# What does DUF3764 domain-containing protein ask of a binder?

Target, DUF3764 domain-containing protein: MAVTFVVNYEVKDFNIWKERFESNSENRDKAGIKATPYREIQDSNKVYVIGQAPSVEILQGMFGNPKFVELMKQAGVISEPNVVLLQNS

Starting minibinder: SNESALEVAERMIRLGRRKVARYSGQSAEGEGTEGLSPKAARLFRRFTRIVLNMFFIYLTMDVPREDFEAALERYLEDFDEEVRREFA

A model of the two together, with the target as the first chain:
């Protein structure tokens, strides 16, 4: 069952982040992931990625796992990501 | 080079299954946890989940492709050591 997600985090440089994010759209398409990037009106380096994944499996257990800290730093992420999983009503 | 990021993740999952099958003395044939002992299946499920989480991070947080692949390879190496220890 498809799941809606909201992921938000801070990035060091929004323009670098956005270019990389947009360049990865084909990989998201192949995985069945739809994702739209947003930024906060009052804080241009706080990004939100809102989208859908084909199942919850790809996201399960992700939050709080220290194995991902270094990977996220390599993406220019400078705060711990917040992830919310939502169901359709 | 011509592997999609999804194909890389799928290959890593297959390699993880081979590692756990090798050290637990079970067949490398089959999919998922098929034919694995409860202990081997538990280790493989956790490996699979972590690979899928790295893949999601790559897709949604715009990690450079080479960093994504390096993280998967490092984790596979760590997993190999863990499984070797668990079935020593």
């Amino acid at each position: 069952m498809a799941v809606t997600f909201v992921v938000n985090y801070e990035v060091k440089d929004f323009n670098i982040w956005k270019e990389r994010f947009e360049s990865n759209s084909e990989n998201r398409d192949k995985a069945g992931i739809k994702a739209t990037p947003y930024r906060e009106i009052q804080d241009s380096n706080k990004v939100y990625v809102i989208g859908q994944a084909p199942s919850v499996e790809i996201l399960q257990g992700m939050f709080g796992n220290p194995k991902f800290v270094e990977l996220m730093k390599q993406a220019g992420v400078i705060s711990e990501p917040n992830v919310v999983l939502l169901q359709n009503s | 080079s011509n592997e999609s990021a999804l194909e890389v993740a799928e290959r890593m999952i297959r390699l993880g299954r081979r590692k756990v099958a090798r050290y637990s003395g079970q067949s490398a044939e089959g999919e998922g946890t098929e034919g694995l002992s409860p202990k081997a299946a538990r280790l493989f499920r956790r490996f699979t989940r972590i690979v899928l989480n790295m893949f999601f991070i790559y897709l949604t947080m715009d990690v450079p492709r080479e960093d994504f692949e390096a993280a998967l390879e490092r984790y596979l190496e760590d997993f190999d050591e863990e499984v070797r220890r668990e079935f020593a």

No laboratory measurements lie behind this page: the structures and the effects on binding are all computational predictions.

## 1. Ile50 and Leu59

In helix 2 of the binder, Ile50 packs against the target's Lys67 and Phe68. Further along, Leu59 packs on the target's Asn27 and Arg28, and its backbone hydrogen-bonds to Arg28. What happens with alanine in place of Ile50 and glutamate in place of Leu59?

Prediction: the pair is expected to hurt badly, and the starting design remains the running best. The model finds no reliable placement for the mutated binder, so there are no new contacts to read. Alanine is much smaller than isoleucine, which probably costs packing on Phe68.

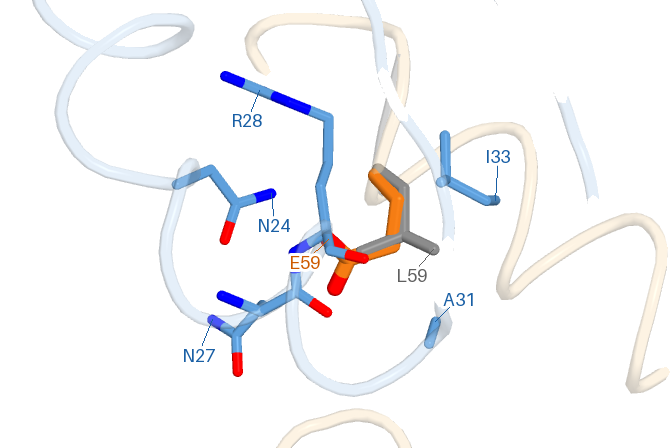
Glutamate in place of Leu59, laid onto the earlier design's pose, with the old side chain gray, the new one orange and target residues including Asn27, Arg28 and Ala31 blue. Here and below, any dashes link polar atoms that lie close in one sampled model; the text goes by what most predictions agree on, which may be fewer bonds.

## 2. Ala5 and Leu59

Ala5, in the binder's helix 1, packs on the target's Asn27 and hydrogen-bonds to it through its backbone. Leu59 is as before. Do arginine in place of Ala5 and phenylalanine in place of Leu59 suit this surface?

Prediction: binding is sharply reduced, and neither mutation is kept. The modelled pose is too uncertain to show what replaces the old contacts. Both new side chains are larger than the ones they replace, so crowding is a plausible cause.

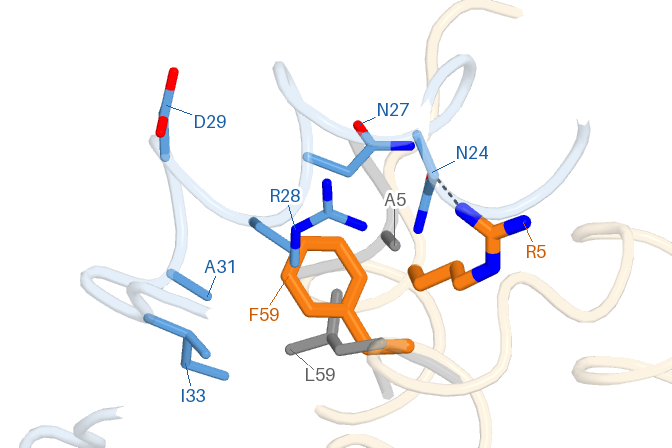
Phenylalanine in place of Leu59 and arginine in place of Ala5, near the target's Asn27, Arg28 and Ala31.

## 3. Phe56 and Asp62

Phe56 sits in helix 2 among the target's Phe5, Val7, Ile58, Leu59 and Met62. Asp62, in the loop that follows, packs on Trp17, Arg20 and Phe21 of the target, and its side chain hydrogen-bonds to the backbone of Phe21. What if isoleucine takes the place of Phe56 and phenylalanine the place of Asp62?

Prediction: this is computed to be strongly unfavorable, so the running best is unchanged. No trustworthy arrangement emerges for the new side chains. Isoleucine is smaller than phenylalanine and lacks its ring, so it likely fills the greasy site less well.

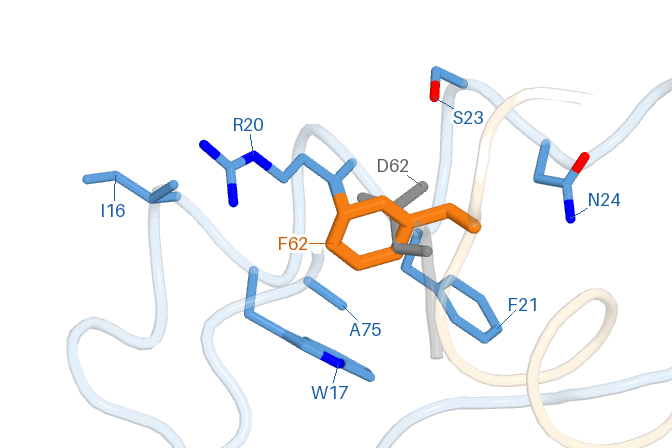
Phenylalanine in place of Asp62, near the target's Trp17, Arg20 and Phe21.

## 4. Arg49 and Met61

Arg49, in helix 2, packs on the target's Gln60. Met61, in the loop, packs on Tyr9, Met72 and Pro81. Can the binder accept asparagine in place of Arg49 and threonine in place of Met61?

Prediction: the modelled interaction gets weaker, and both original residues stay. The model is unsure how this variant docks. Both replacements are shorter, so they probably reach less of the target.

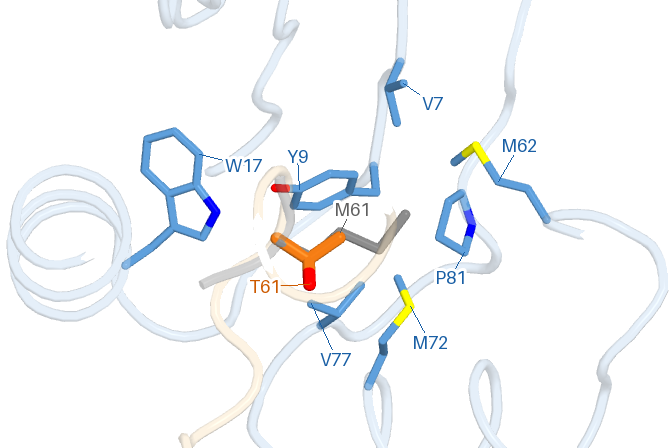
Threonine in place of Met61, near the target's Tyr9, Met72 and Pro81.

## 5. Asn53 and Thr60

The side chain of Asn53, in helix 2, hydrogen-bonds to the backbone of the target's Ile58 and Gln60 and packs on Met62 and Phe68. Thr60, at the end of that helix, packs on Phe5, while its backbone hydrogen-bonds to Tyr9. How does the binder fare with tryptophan in place of Asn53 and leucine in place of Thr60?

Prediction: binding is about unchanged, and the mutations are not carried forward. Trp53 keeps the hydrogen bond to Ile58, loses the one to Gln60 and adds packing on Gly61. Leu60 keeps both of Thr60's contacts. Elsewhere, Leu52 lets go of the target while Met61 gains Phe63 and Val77, so gains and losses may roughly cancel.

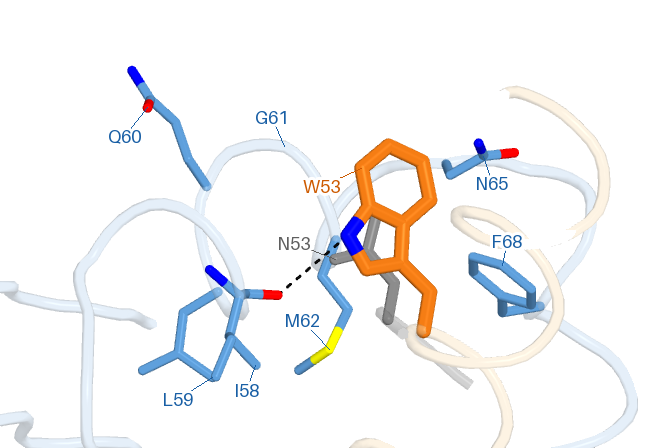
Tryptophan in place of Asn53, near the target's Ile58, Gln60, Met62 and Phe68.

## 6. Phe56 and Thr60

Isoleucine in place of Phe56 returns, this time with tyrosine in place of Thr60. The old residues share a neighbor, the target's Phe5. Is this a better pairing?

Prediction: it is expected to hurt a great deal, and the running best stands. Again the model commits to no pose. The smaller, ringless side chain at 56 is a likely contributor, though the bulk of Tyr60 could matter too.

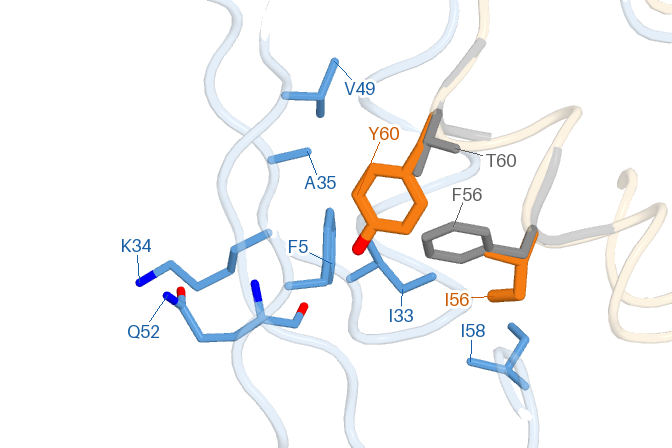
Isoleucine in place of Phe56 and tyrosine in place of Thr60, laid onto the earlier design's pose near the target's Phe5, Ile33 and Ile58.

## 7. Arg49 and Tyr58

Tyr58, in helix 2, packs on the target's Asn24 and Asn27 and hydrogen-bonds to both; its backbone also bonds to Asn24. What follows from histidine in place of Tyr58, together with asparagine in place of Arg49, which packs on Gln60?

Prediction: binding is reduced, and neither mutation is adopted. The variant's contacts cannot be read with confidence. Histidine is smaller than tyrosine and has no hydroxyl, so it may serve the two asparagines less well.

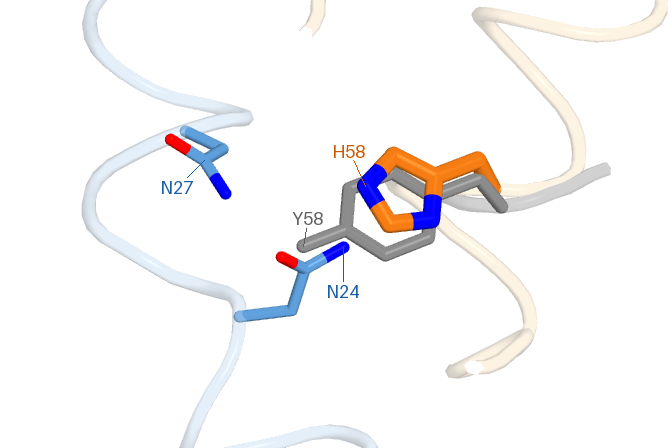
Histidine in place of Tyr58, near the target's Asn24 and Asn27.

## 8. Thr60 and Asp62

This round puts asparagine in place of Thr60, which neighbors the target's Phe5 and Tyr9, and lysine in place of Asp62, which lies against Trp17, Arg20 and Phe21. Does the loop tolerate a reversed charge?

Prediction: the modelled interaction becomes much weaker, and the running best keeps Thr60 and Asp62. No dependable pose is available. Lysine's positive charge near the target's Arg20 probably causes repulsion.

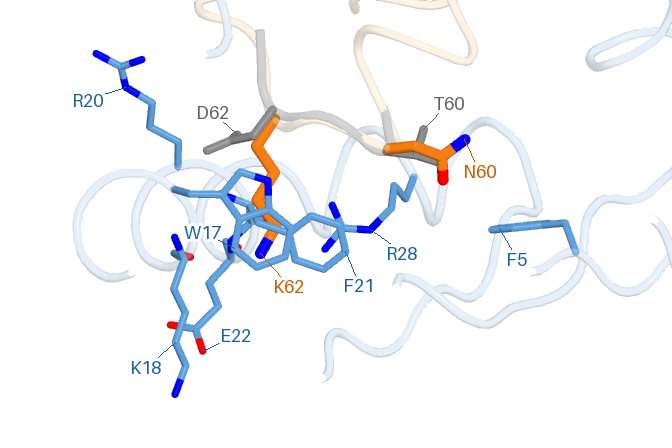
Lysine in place of Asp62 and asparagine in place of Thr60, laid onto the earlier design's pose near the target's Phe5, Trp17, Arg20 and Phe21.

## 9. Phe55 and Tyr75

Phe55, in helix 2, packs on the target's Ala31 and Ile58. Tyr75, in helix 3, packs on Lys67. Would tyrosine in place of Phe55 and leucine in place of Tyr75 work?

Prediction: the combination is computed to be very unfavorable and is dropped. The model gives no firm view of the new contacts. Tyrosine places a polar hydroxyl near nonpolar Ala31 and Ile58, a possible cause.

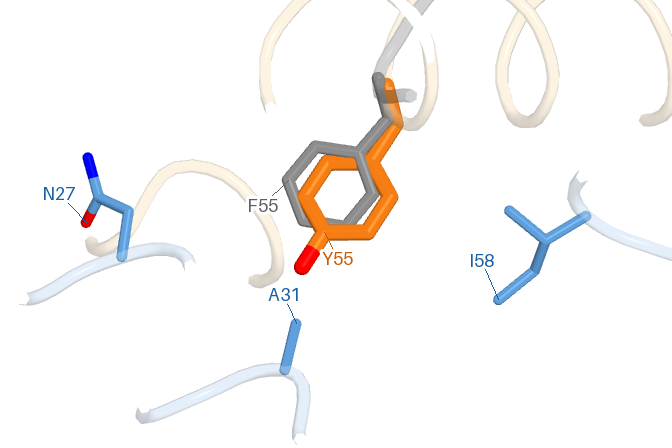
Tyrosine in place of Phe55, near the target's Asn27, Ala31 and Ile58.

## 10. Asn53 and Pro64

Here tyrosine stands in place of Asn53, which bonds to the backbone of Ile58 and Gln60, and glycine in place of Pro64, a loop residue only grazing the target's Arg20 and Gln74. Which way does binding move?

Prediction: downward, with predicted binding reduced and the running best unchanged. The docked position is uncertain, and the contacts do not explain the result or say which mutation is responsible.

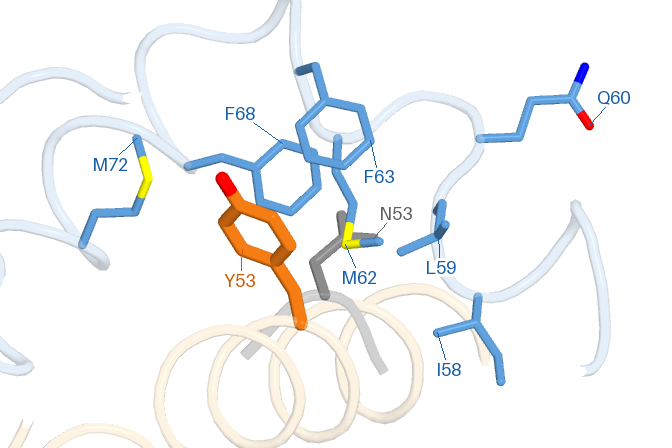
Tyrosine in place of Asn53, near the target's Ile58, Gln60, Met62 and Phe68.

## 11. Leu52 and Asn53

Leu52, in helix 2, packs on the target's Glu57 and Ile58. Next to it is Asn53, with its hydrogen bonds to the target's backbone. What do isoleucine in place of Leu52 and phenylalanine in place of Asn53 do?

Prediction: they are expected to hurt severely, so both are set aside. The pose is not reliable enough to list contacts. Phenylalanine's side chain cannot hydrogen-bond, so the loss of Asn53's bonds is a reasonable suspect.

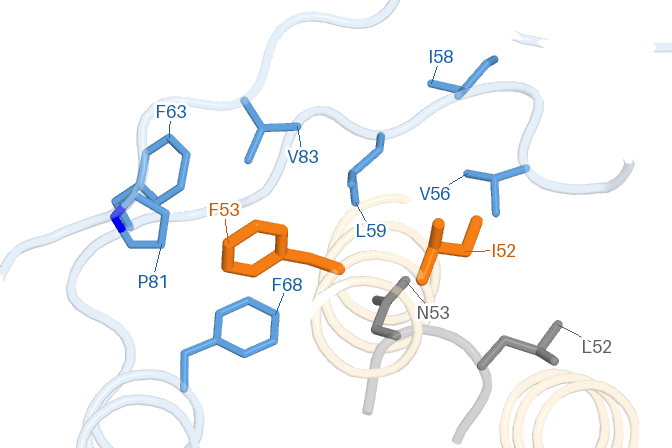
Phenylalanine in place of Asn53 and isoleucine in place of Leu52, near the target's Ile58, Leu59 and Phe68.

## 12. Phe56 and Tyr75

Valine now takes the place of Phe56, amid Phe5, Val7, Ile58, Leu59 and Met62, and threonine the place of Tyr75, which packs on Lys67. Can smaller side chains hold these sites?

Prediction: binding is greatly reduced, and the starting design is still the running best. The model cannot place the variant with confidence. Both replacements lose an aromatic ring and much bulk, which probably leaves less packing.

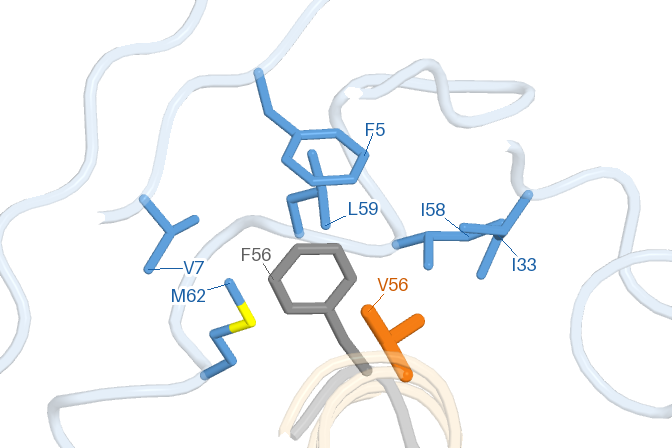
Valine in place of Phe56, near the target's Phe5, Val7, Ile58, Leu59 and Met62.

## 13. Phe55 and Pro64

Leucine goes in place of Phe55, which packs on Ala31 and Ile58, and glutamate in place of Pro64, which just skims Arg20 and Gln74. What does the target make of this pair?

Prediction: binding is greatly improved, and both mutations enter the running best. Leu55 keeps Ile58 but not Ala31, which the binder's Leu6 now touches. Glu64 forms a salt bridge with Arg20, as does Asp62. Tyr58 loses its contacts with Asn27. Opposite charges meeting at Arg20 are a likely help, but the share due to each mutation is unknown.

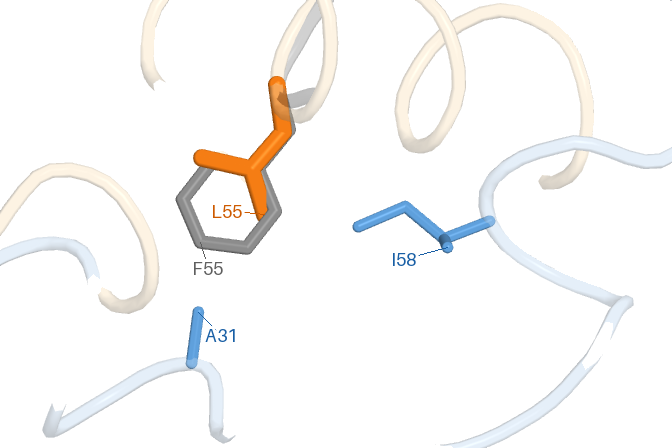
Leucine in place of Phe55, near the target's Ala31 and Ile58.

## 14. Leu52 and Asp62

In the new running best, Leu52 packs on Glu57 and Ile58, while Asp62 packs on Trp17 and pairs with Arg20. Does methionine in place of each change the picture?

Prediction: hardly at all; binding is computed to be about the same, and the mutations are not kept. Met52 retains Ile58 only. Met62 gives up the salt bridge and packs on Val7, Tyr9 and Pro81 instead, so new nonpolar contact may offset the lost charge pairing.

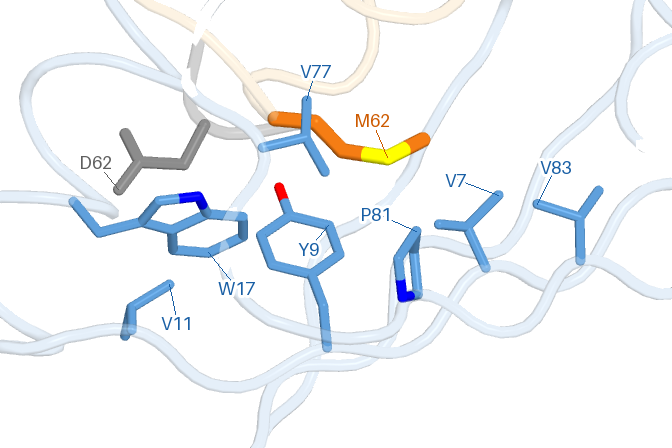
Methionine in place of Asp62, near the target's Val7, Tyr9, Trp17 and Pro81.

## 15. Leu6 and Tyr58

Leu6, in helix 1, packs on the target's Ala31, and Tyr58 packs on Asn24. How do tryptophan in place of Leu6 and asparagine in place of Tyr58 perform?

Prediction: the modelled interaction gets much weaker, and the running best keeps Leu6 and Tyr58. Trp6 actually gains contact, packing on Lys30 and Ala31 with a backbone hydrogen bond to Asn27. Asn58, however, only brushes Asn24. The loss of tyrosine's large ring is the likelier problem, though the pair is not separated.

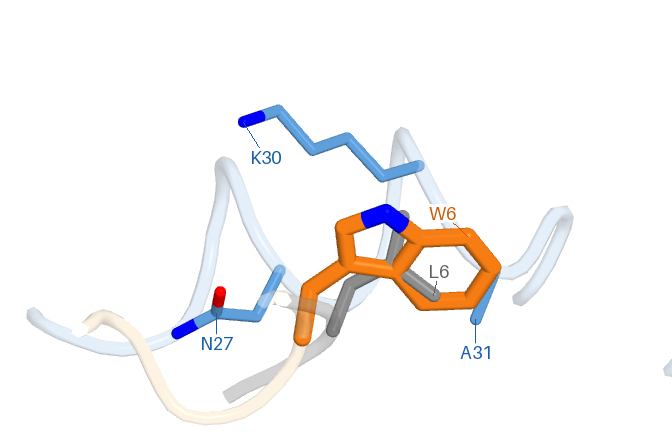
Tryptophan in place of Leu6, with the old binder laid onto the new pose near the target's Asn27, Lys30 and Ala31.

## 16. Met54 and Asp62

Met54, in helix 2, has no steady contact with the target in the running best. Asp62 still packs on Trp17 and pairs with Arg20. What comes of tyrosine in place of Met54 and glycine in place of Asp62?

Prediction: binding is improved, and both mutations are carried forward. Tyr54 packs on Lys67, Phe68 and Leu71, whereas Gly62 makes only marginal contact. Glu64 remains beside Arg20. The new aromatic packing plausibly outweighs what Asp62 gave, though the two changes are not tested apart.

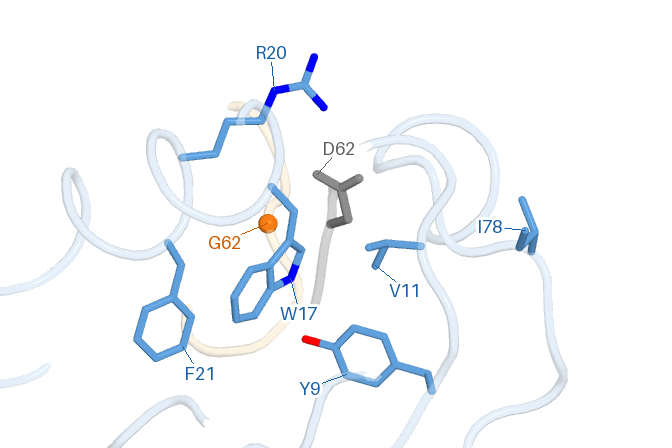
Glycine in place of Asp62, near the target's Tyr9, Trp17, Arg20 and Phe21.

## 17. Leu52 and Tyr54

Leu52 packs on Glu57 and Ile58, and the recently added Tyr54 on Lys67, Phe68 and Leu71. Is anything altered by glutamine in place of Leu52 and phenylalanine in place of Tyr54?

Prediction: binding is essentially unchanged, so the running best stays as it is. Phe54 keeps all of Tyr54's contacts, while Gln52 keeps Ile58 and loses Glu57. The ring at 54 seems to matter more than its hydroxyl.

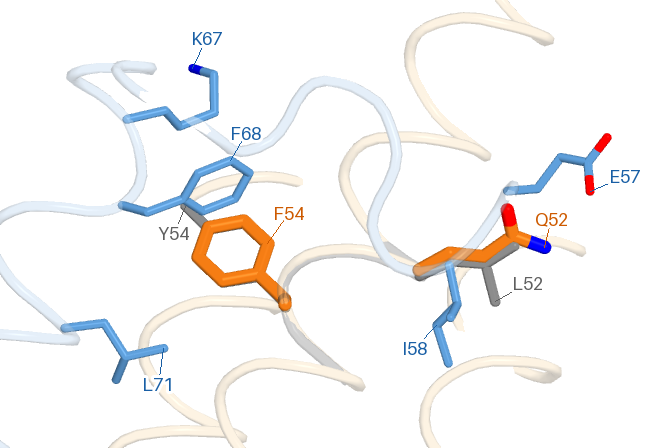
Phenylalanine in place of Tyr54 and glutamine in place of Leu52, near the target's Glu57, Ile58, Lys67, Phe68 and Leu71.

## 18. Tyr54 and Asp67

What if glutamate takes the place of Tyr54, and serine that of Asp67, a helix 3 residue packing on the target's Gln74?

Prediction: the change is unfavorable, and neither mutation is kept. Glu54 holds on to Phe68 but loses Lys67 and Leu71. Ser67 hydrogen-bonds to Gln74, and the binder's Ala71 loses Leu71. A charged side chain without a ring is probably a poorer partner for Phe68 and Leu71.

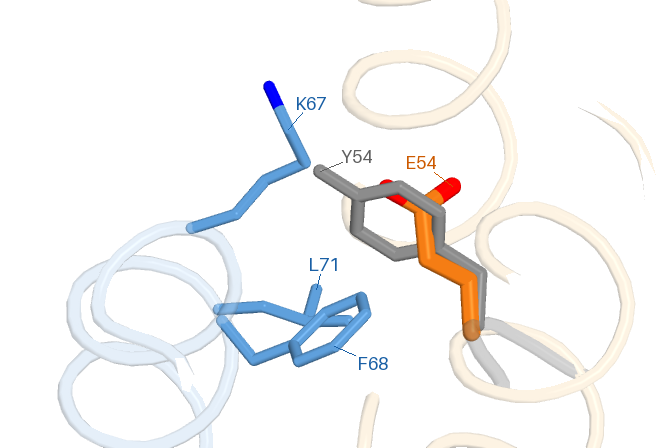
Glutamate in place of Tyr54, near the target's Lys67, Phe68 and Leu71.

## The overall best

The best design is the one reached in round 16, with Tyr54, Leu55, Gly62 and Glu64. Its predicted gain over the starting design is large.

Final binder: SNESALEVAERMIRLGRRKVARYSGQSAEGEGTEGLSPKAARLFRRFTRIVLNYLFIYLTMGVEREDFEAALERYLEDFDEEVRREFA

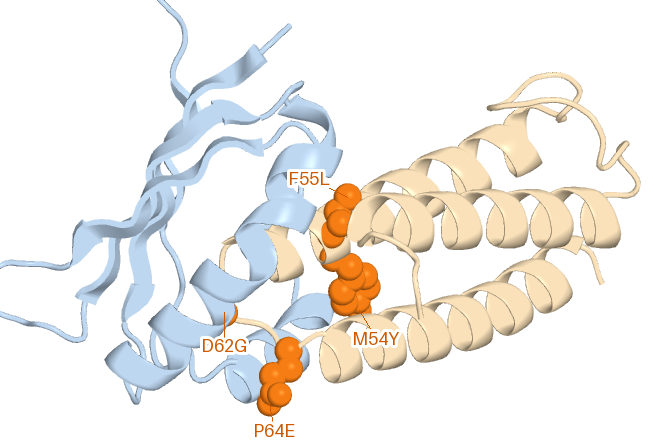
The whole final complex, with the target pale blue, the binder pale orange and the side chains that differ from the start shown as orange spheres.

## What this target wants from a binder

The predictions favor a helix 2 that presents a mostly nonpolar face. Position 56 looks the most demanding: phenylalanine sits among Phe5, Val7, Ile58, Leu59 and Met62, and every round with isoleucine or valine there fares far worse, always alongside another mutation. Position 54 favors an aromatic ring over Phe68 and Leu71, with tyrosine and phenylalanine about equal and glutamate poorer. Leucine at 55 belongs to a much better pair; tyrosine there belongs to a much worse one.

Near Arg20, a negative charge at 64 looks useful, though it arrives together with Leu55. Position 62 accepts aspartate, methionine or glycine once Glu64 is present, while lysine is best avoided. Tyrosine at 58, beside Asn24, is worth keeping, since histidine and asparagine both appear in weaker designs. Leu59 and Arg49 also merit caution, because no replacement tried at either helps.

Some positions give more room. Position 52 tolerates methionine and glutamine. Asparagine at 53 can hydrogen-bond to the target's backbone; tryptophan keeps part of this, while tyrosine and phenylalanine appear in weaker pairs. As most mutations are tested two at a time, these remain leanings rather than rules.